# Nanobody substitutions against a bacterial URO-D domain protein

A helical methionine sits at the heart of this site, with several nanobody side chains gathered around it. The target is a bacterial uroporphyrinogen decarboxylase (URO-D) domain-containing protein. All structures and outcomes here come from a predictive model rather than measurement, and real binding may differ.

Target: MASELAVKGITDRPVLAGCIGPFSLAGRLFGISEIMLELLSAPETIHRLLEKCTDFLLTYIDAFKKKSVHGIIMAEPAAGMLSPQMCQEFSSTYIKTITDNVQDADFFIILHNCGNTNPLLACIQEAGATGIHLGNKCDIVAALNFLDKDRLVLGNLDPAGLFLMGSGEDVMQATTELLEKTSPYQNFIISSGCDIPPGTPQDNLKAFFTAVSEYNKAAHP

Starting nanobody: QVQLQESGGGLVQPGGSLRLSCAASGSIKRILFSGWYRQAPGKQREQVATILDDGRTAYADSVKGRFTISRDNAKNTVYLQMNSLKPEDTAVYYCNALVETRDGDEEASWGQGTQVTVSS

The predicted pose of the binder on its target:
């Protein structure tokens, strides 16, 4: 209901809903510490759980797609605990089942992984999401060089150190610097690296949008 | 922000022992989970040992009986005692941890790795 009302009222930008990824859902159901132990001792049990989680998420995401939401931001925070091989086996493979089934010209997934995901970029890309949203610990330019040019790459200004704790001038400078560093890339969208903390000054959010607007005017008169 | 630093690697003869340490720093309330992994040249990174906050552990079959994972919560440090080392144990060893921060958030982190070489 609320997402349908937002889609009807917002005509100038995409409307996205949110969910967690299948490994993170499995971790919430099984126990995040317990799932890590079970991955070593009885991985087939976790695969059976992941199949059920994936089936649920397909139904859940399809319901938003039928509401004409433009896409999903999928957060897979528990995958940050995985080695690259485990990330492929227990996360990206299942996300790919979802992305292969739901994505089309009008509906896309942005896969969000917080933290230092540099060693996981290959398996994150193999998940098949149209967008890849990276945290502030990631080297965004290196990620842009590594990832396929047909993927959207989003990020990665510091949500706490910059947006919460910085000044408006700090935000404007960091935003402009990141835009300048990423200017050779056609597939970049500037964003914070993770959720903006509660209590972030509104002037800092305004400074971010002002810096983006001014940069776009200067770059594309 | 939580950082992990491995130490204790080095060169050792077959049959020898090493003790690896993984020290966590930052705003840490407690370590919920930690594990040791290893990656030999040309091979995939594999899980070696896991320890939970309640003391439960698990080990890869290749190291059972030779390796022991333990933790010191007062020091926010996780250890891997490696005994009866074999040349096939040669690898870069990495730790990871899921940490509850003092803000009540959960943060996953990996260390940078420490080299273990078992050679005569």
């Amino acid at each position: 209901m609320a997402s349908e009302l937002a889609v009807k009222g917002i005509t100038d930008r995409p409307v996205l809903a949110g969910c967690i990824g299948p490994f993170s859902l499995a971790g919430r159901l099984f126990g995040i510490s317990e799932i890590m132990l079970e991955l070593l001792s009885a991985p087939e049990t976790i695969h059976r759980l992941l199949e059920k989680c994936t089936d649920f998420l397909l139904t859940y995401i399809d319901a938003f797609k039928k509401k004409s939401v433009h896409g999903i931001i999928m957060a897979e925070p528990a995958a940050g605990m995985l080695s690259p091989q485990m990330c492929q086996e227990f996360s990206s493979t299942y996300i790919k089942t979802i992305t292969d089934n739901v994505q089309d010209a009008d509906f896309f997934i942005i896969l969000h992984n917080c933290g230092n995901t540099n060693p996981l970029l290959a398996c994150i890309q193999e998940a098949g999401a149209t967008g890849i949203h990276l945290g502030n610990k990631c080297d965004i330019v290196a990620a842009l060089n590594f990832l396929d040019k047909d993927r959207l790459v989003l990020g990665n200004l510091d949500p706490a150190g910059l947006f919460l704790m910085g000044s408006g001038e700090d935000v404007m400078q960091a935003t402009t610097e990141l835009l300048e560093k990423t200017s050779p890339y056609q597939n970049f969208i500037i964003s914070s690296g993770c959720d903006i903390p509660p209590g972030t000054p509104q002037d800092n959010l305004k400074a971010f949008f002002t810096a983006v607007s001014e940069y776009n005017k200067a770059a594309h008169p | 922000q939580v950082q992990l630093q491995e130490s204790g690697g080095g060169l050792v003869q077959p049959g020898g022992s090493l003790r690896l340490s993984c020290a966590a720093s930052g705003s840490i309330k407690r370590i919920l989970f930690s594990g040791w992994y290893r990656q030999a040249p040309g091979k995939q990174r594999e899980q070696v040992a896991t320890i939970l906050d309640d003391g439960r552990t698990a080990y890869a079959d290749s190291v059972k009986g030779r390796f022991t994972i333990s933790r010191d919560n007062a020091k926010n440090t996780v250890y891997l005692q490696m005994n009866s080392l074999k040349p096939e144990d040669t690898a870069v060893y990495y730790c990871n941890a899921l940490v509850e921060t003092r803000d009540g958030d959960e943060e996953a982190s990996w260390g940078q790795g420490t080299q273990v070489t078992v050679s005569s």

Numbering is sequential along each chain rather than by an antibody scheme. Substitutions are always in the binder, and each step starts from the running best.

## 1. p.Leu52Val and p.Glu106Trp

Binder Leu52 in CDR2 rests on target Ser33 and Leu37, while Glu106 in CDR3 has no stable partner. Carrying both substitutions, the binder is predicted to attach about as firmly, so the starting design stays.

Val52 keeps both contacts, and Trp106 reaches target Gly27, Arg28, Ile32 and Ala78. Smaller shifts, including binder Thr50 leaving target Leu37, may offset the added surface.

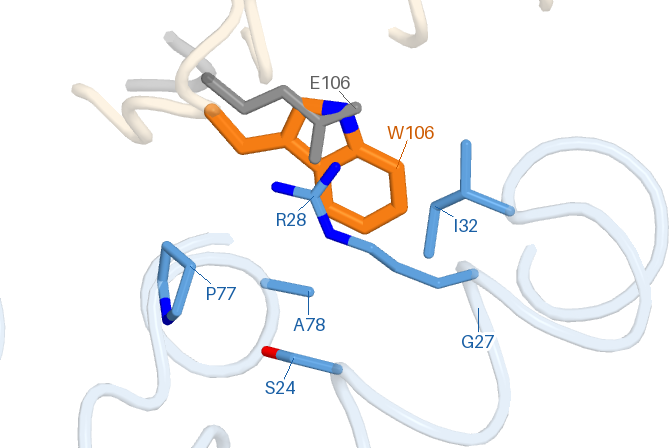
Close-up of p.Glu106Trp near target Gly27, Arg28, Ile32 and Ala78, with the old binder laid onto the new pose (old side chain gray, new orange, target blue). The close-ups each come from a single predicted structure, whose polar contacts are dashed; the discussion ignores those that don't recur across predictions.

## 2. p.Arg56Tyr and p.Thr57Trp

In CDR2, binder Arg56 forms a salt bridge with target Glu34, and Thr57 grazes target Leu37. Versus the running best, this variant is probably a much weaker binder, and it is dropped.

The model cannot place it reliably. Lost charge pairing or crowding by the aromatic rings could be responsible.

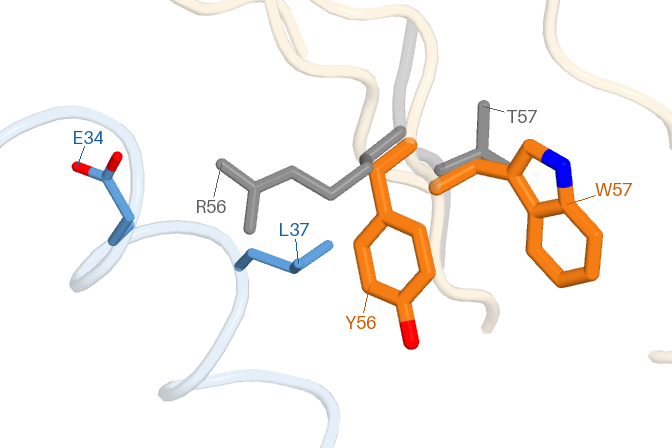
Close-up of p.Arg56Tyr and p.Thr57Trp with target Glu34 and Leu37.

## 3. p.Phe33Tyr and p.Arg56Leu

Binder Phe33 in CDR1 lies against target Met36 and Met81, and Arg56 pairs with target Glu34. The substitutions seem to hurt predicted binding and are not kept.

Tyr33 retains both methionines, while Leu56 trades the salt bridge for contact with target Leu37. The missing charge is a plausible cause, though the added hydroxyl may also matter.

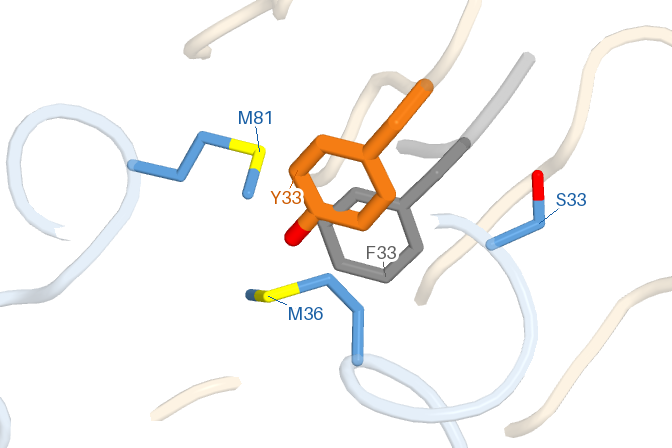
Close-up of p.Phe33Tyr with target Ser33, Met36 and Met81.

## 4. p.Thr57Val and p.Ala58Arg

Binder Thr57 only brushes target Leu37, whereas Ala58 sits against target Leu37 and Leu40. Relative to the running best, the pair is likely very detrimental to binding and is discarded.

No dependable pose emerges. Valine is close to threonine in size, so suspicion falls on the long, charged arginine facing two leucines.

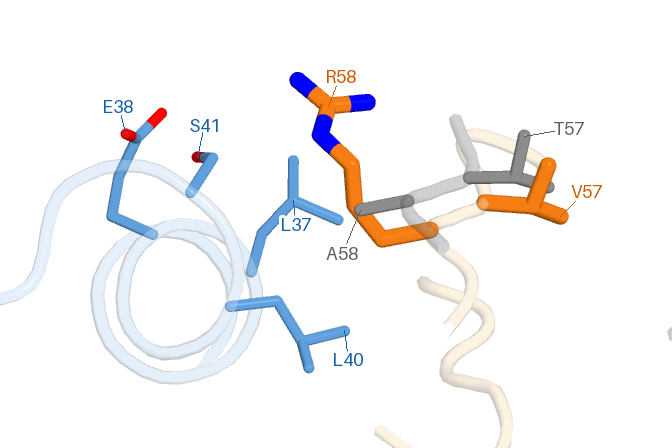
Close-up of p.Thr57Val and p.Ala58Arg with target Leu37, Glu38, Leu40 and Ser41.

## 5. p.Asp105Val and p.Ala108Tyr

In CDR3, binder Asp105 has no lasting contact, and Ala108 touches target Met81. Versus the running best, the variant is predicted to bind better, and both substitutions carry forward.

Tyr108 covers target Gly80 and Met81 and hydrogen-bonds to the backbone of target Cys114. Binder Thr50 also gains target Met36. With Val105 still unengaged, the ring probably helps by filling space that alanine leaves open.

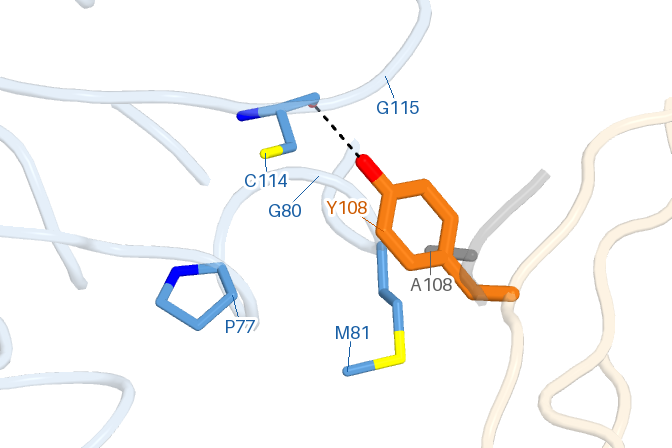
Close-up of p.Ala108Tyr with target Pro77, Gly80, Met81 and Cys114.

## 6. p.Glu106Ile and p.Tyr108Phe

Binder Glu106 has no partner, while Tyr108 engages target Gly80, Met81 and Cys114. The resulting binder is expected to be about as tight as the running best, which stays.

Ile106 remains free. Phe108 keeps only target Met81, and binder Leu98 loses target Ile32 and Met81. This suggests that the ring at 108 matters more than its hydroxyl.

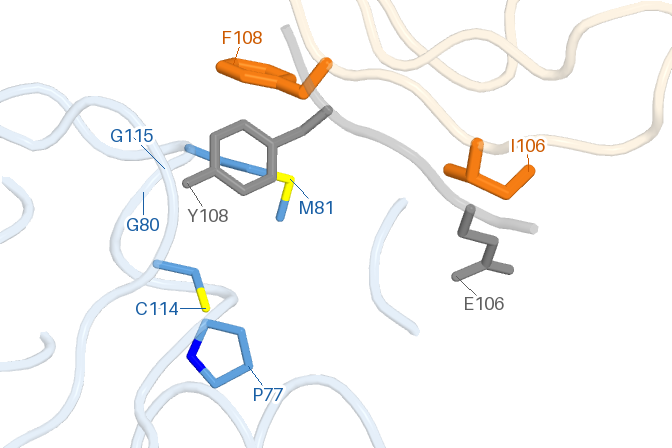
Close-up of p.Glu106Ile and p.Tyr108Phe with target Pro77, Gly80, Met81 and Cys114.

## 7. p.Leu52Met and p.Arg56Tyr

Binder Leu52 contacts target Ser33 and Leu37, and Arg56 bridges to target Glu34 while leaning on Leu37. Carrying this pair, the binder is predicted to attach far less firmly, so it is set aside.

As in step 2, a Tyr56 variant has no reliable pose. That points toward the loss of arginine without clearing Met52.

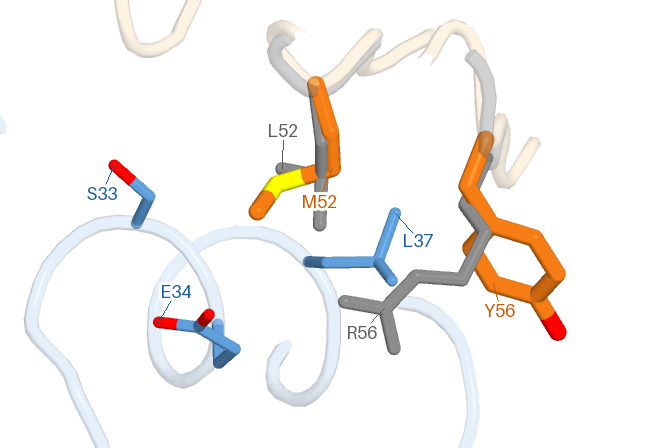
Close-up of p.Leu52Met and p.Arg56Tyr with target Ser33, Glu34 and Leu37.

## 8. p.Phe33Tyr and p.Thr50Tyr

Binder Phe33 now touches target Ile32, Ser33, Met36 and Met81, and Thr50 in CDR2 meets target Met36 and Leu37. This variant is probably weaker than the running best and is dropped.

Tyr50 adds target Leu40 and Met86, but Tyr33 loses Ile32 and Met81. Binder Leu98 also leaves target Met81, and framework contacts rearrange. The extra bulk may pry the binder away from that methionine.

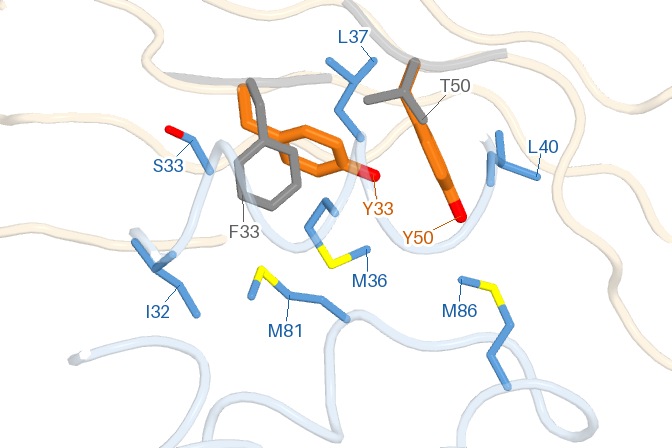
Close-up of p.Phe33Tyr and p.Thr50Tyr with target Met36, Leu37, Leu40, Met81 and Met86.

## 9. p.Phe33Leu and p.Leu52Met

Binder Phe33 spans target Ile32, Ser33, Met36 and Met81, while Leu52 meets target Ser33 and Leu37. The substitutions appear to weaken modelled binding and are not kept.

Leu33 loses target Ile32, Met52 adds target Glu34, and binder Thr50 slips off target Met36. A flat ring may fit the methionines better than a branched chain, or Met52 may be too long.

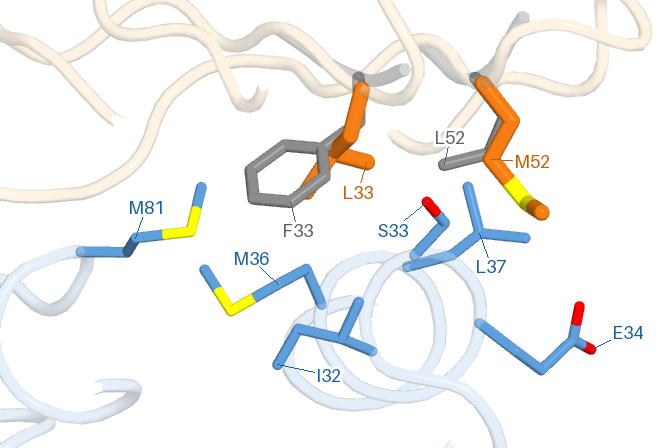
Close-up of p.Phe33Leu and p.Leu52Met with target Ile32, Ser33, Glu34, Met36 and Met81.

## 10. p.Phe33His and p.Thr57Ser

Binder Phe33 lies on target Ile32, Ser33 and both nearby methionines, and Thr57 skims target Leu37. Relative to the running best, the pair is likely beneficial for binding, and both carry forward.

His33 keeps all but target Ile32, and Ser57 remains marginal. Binder Asn96 gains packing against target Met81, and Leu52 against target Glu34. A compact polar ring may suit this mixed surface, although neither substitution is tested alone.

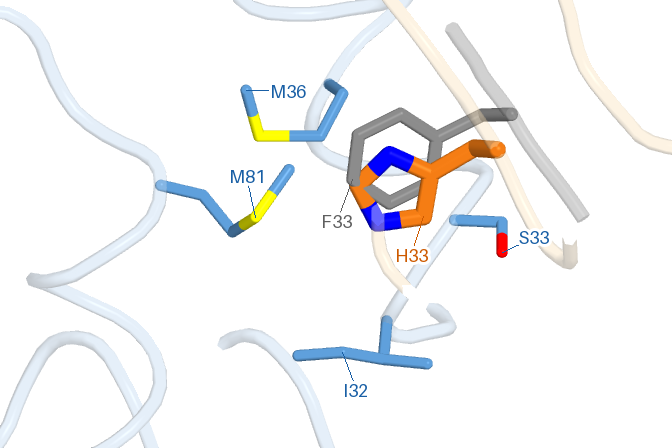
Close-up of p.Phe33His with target Ile32, Ser33, Met36 and Met81.

## 11. p.Leu52Phe and p.Glu107Tyr

Binder Leu52 contacts target Ser33, Glu34 and Leu37. Glu107 in CDR3, initially salt-bridged to target Lys137, now only grazes it. The variant is predicted to bind far worse than the running best and is discarded.

Its placement is too uncertain to read contacts from. Phe52 may crowd the target helix, or losing the acid near the lysine may matter.

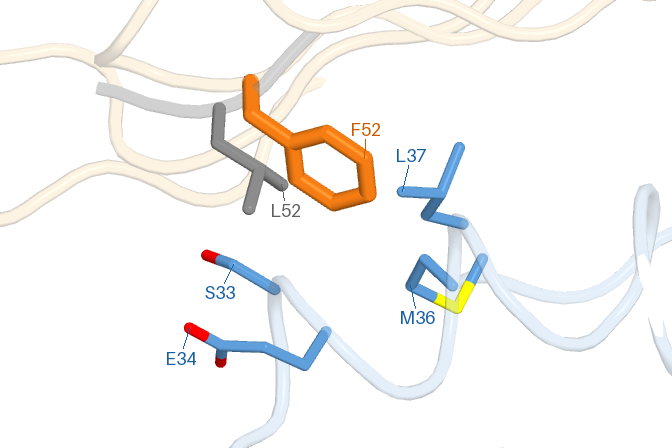
Close-up of p.Leu52Phe with target Ser33, Glu34, Met36 and Leu37.

## 12. p.Thr101Asp and p.Gly104Asp

Neither binder Thr101 nor Gly104, both in CDR3, holds a contact. The resulting binder is expected to be about as tight as the running best, which stays.

Binder Asn96 loses its packing on target Met81, but neither aspartate engages the target. They probably face solvent.

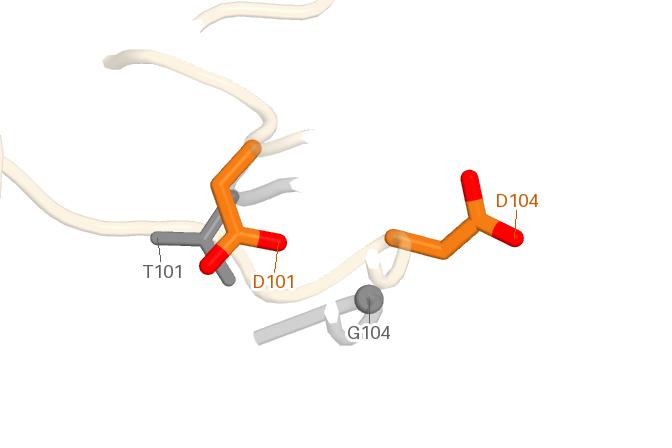
Close-up of p.Thr101Asp and p.Gly104Asp, with no target residue near enough to draw.

## 13. p.Asp103Gly and p.Gly104Asp

Binder Asp103 and Gly104 both lack a stable partner. Carrying this swap, the binder is predicted to attach with similar firmness, and it is not adopted.

Contacts are unchanged, as expected when a charge moves along a loop away from the interface.

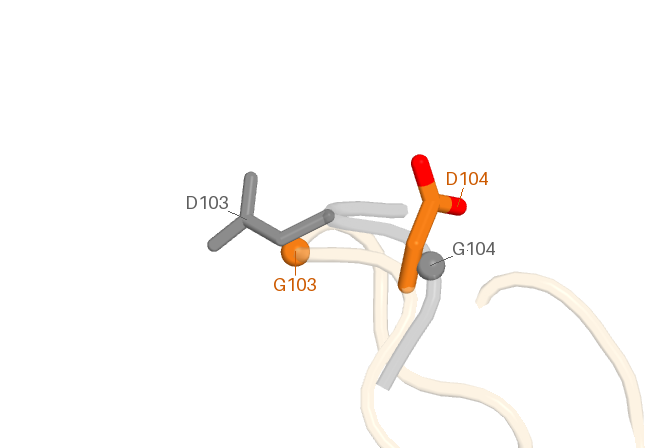
Close-up of p.Asp103Gly and p.Gly104Asp, with no target residue near enough to draw.

## 14. p.Arg56Gln and p.Glu106Asn

Binder Arg56 pairs with target Glu34, while Glu106 is unengaged. Versus the running best, this is probably the weaker binder, and it is dropped.

Gln56 merely brushes target Leu37, and Asn106 finds no partner. Binder His33 gains a hydrogen bond to target Ser33, but binder Gln44 and Leu98 lose target Gln85 and Met81, respectively. The broken salt bridge is the likeliest cause, since other variants at 106 hold level.

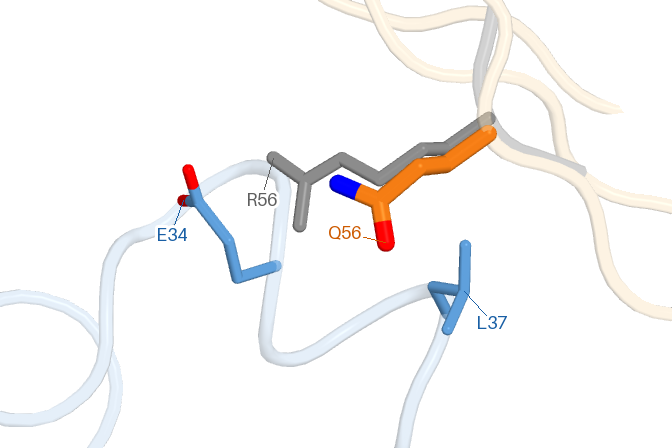
Close-up of p.Arg56Gln with target Glu34 and Leu37.

## 15. p.Leu52Ser and p.Asp103Gly

Binder Leu52 rests on target Ser33, Glu34 and Leu37, and Asp103 has no steady partner. The substitutions seem to help predicted binding, and both are kept.

Ser52 scarcely reaches the target, and Gly103 stays clear. Binder His33 now hydrogen-bonds to target Ser33 and Arg56 settles on target Leu37, although binder Gln47 and Thr50 lose contacts with target Met36, and Leu98 with target Met81. Serine may give its neighbors room, but Gly103 could also contribute.

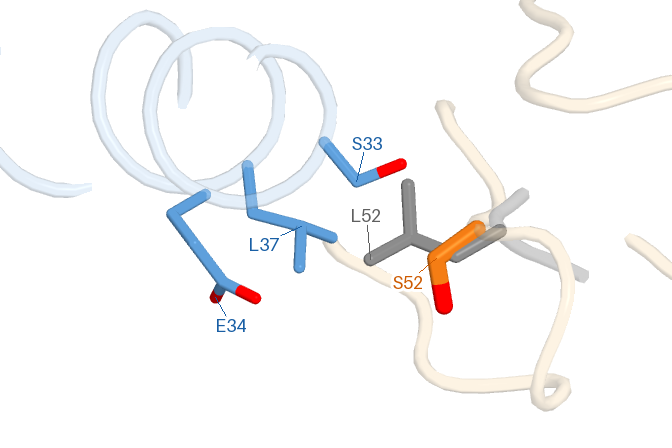
Close-up of p.Leu52Ser with target Ser33, Glu34 and Leu37.

## The best design and what the target favors

The best design carries p.Phe33His, p.Leu52Ser, p.Thr57Ser, p.Asp103Gly, p.Asp105Val and p.Ala108Tyr. It is predicted to bind far better than the start, with a confidently modelled interface.

Final nanobody: QVQLQESGGGLVQPGGSLRLSCAASGSIKRILHSGWYRQAPGKQREQVATISDDGRSAYADSVKGRFTISRDNAKNTVYLQMNSLKPEDTAVYYCNALVETRGGVEEYSWGQGTQVTVSS

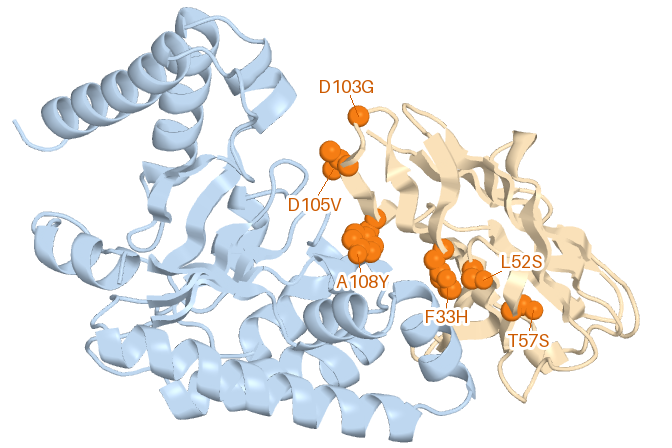
The final complex, with the target pale blue, the binder pale orange and side chains that differ from the start as orange spheres.

The predictions favor enclosing target Met81 with a compact ring at binder position 33 and an aromatic at 108. In the final model, His33 also hydrogen-bonds to target Ser33, and Tyr108 covers target Pro77, Ala78 and Gly80. Binder Tyr37, Asn96 and Trp110, never varied, hydrogen-bond to the target backbone at Gly80 and Met81, while binder Gln44, Arg45 and Gln47 extend the interface across target Gln85, Ser83 and Met86.

Along the target helix bearing Glu34, Leu37 and Leu40, the predictions favor arginine at binder position 56 and small side chains at 50, 52, 57 and 58. Every variant that removes Arg56 or enlarges one of those positions fares worse, as do those with tyrosine or leucine at 33, though always alongside a second substitution. Binder positions 101 and 103 to 106 appear tolerant, and extra contact from 106 brings no evident predicted gain.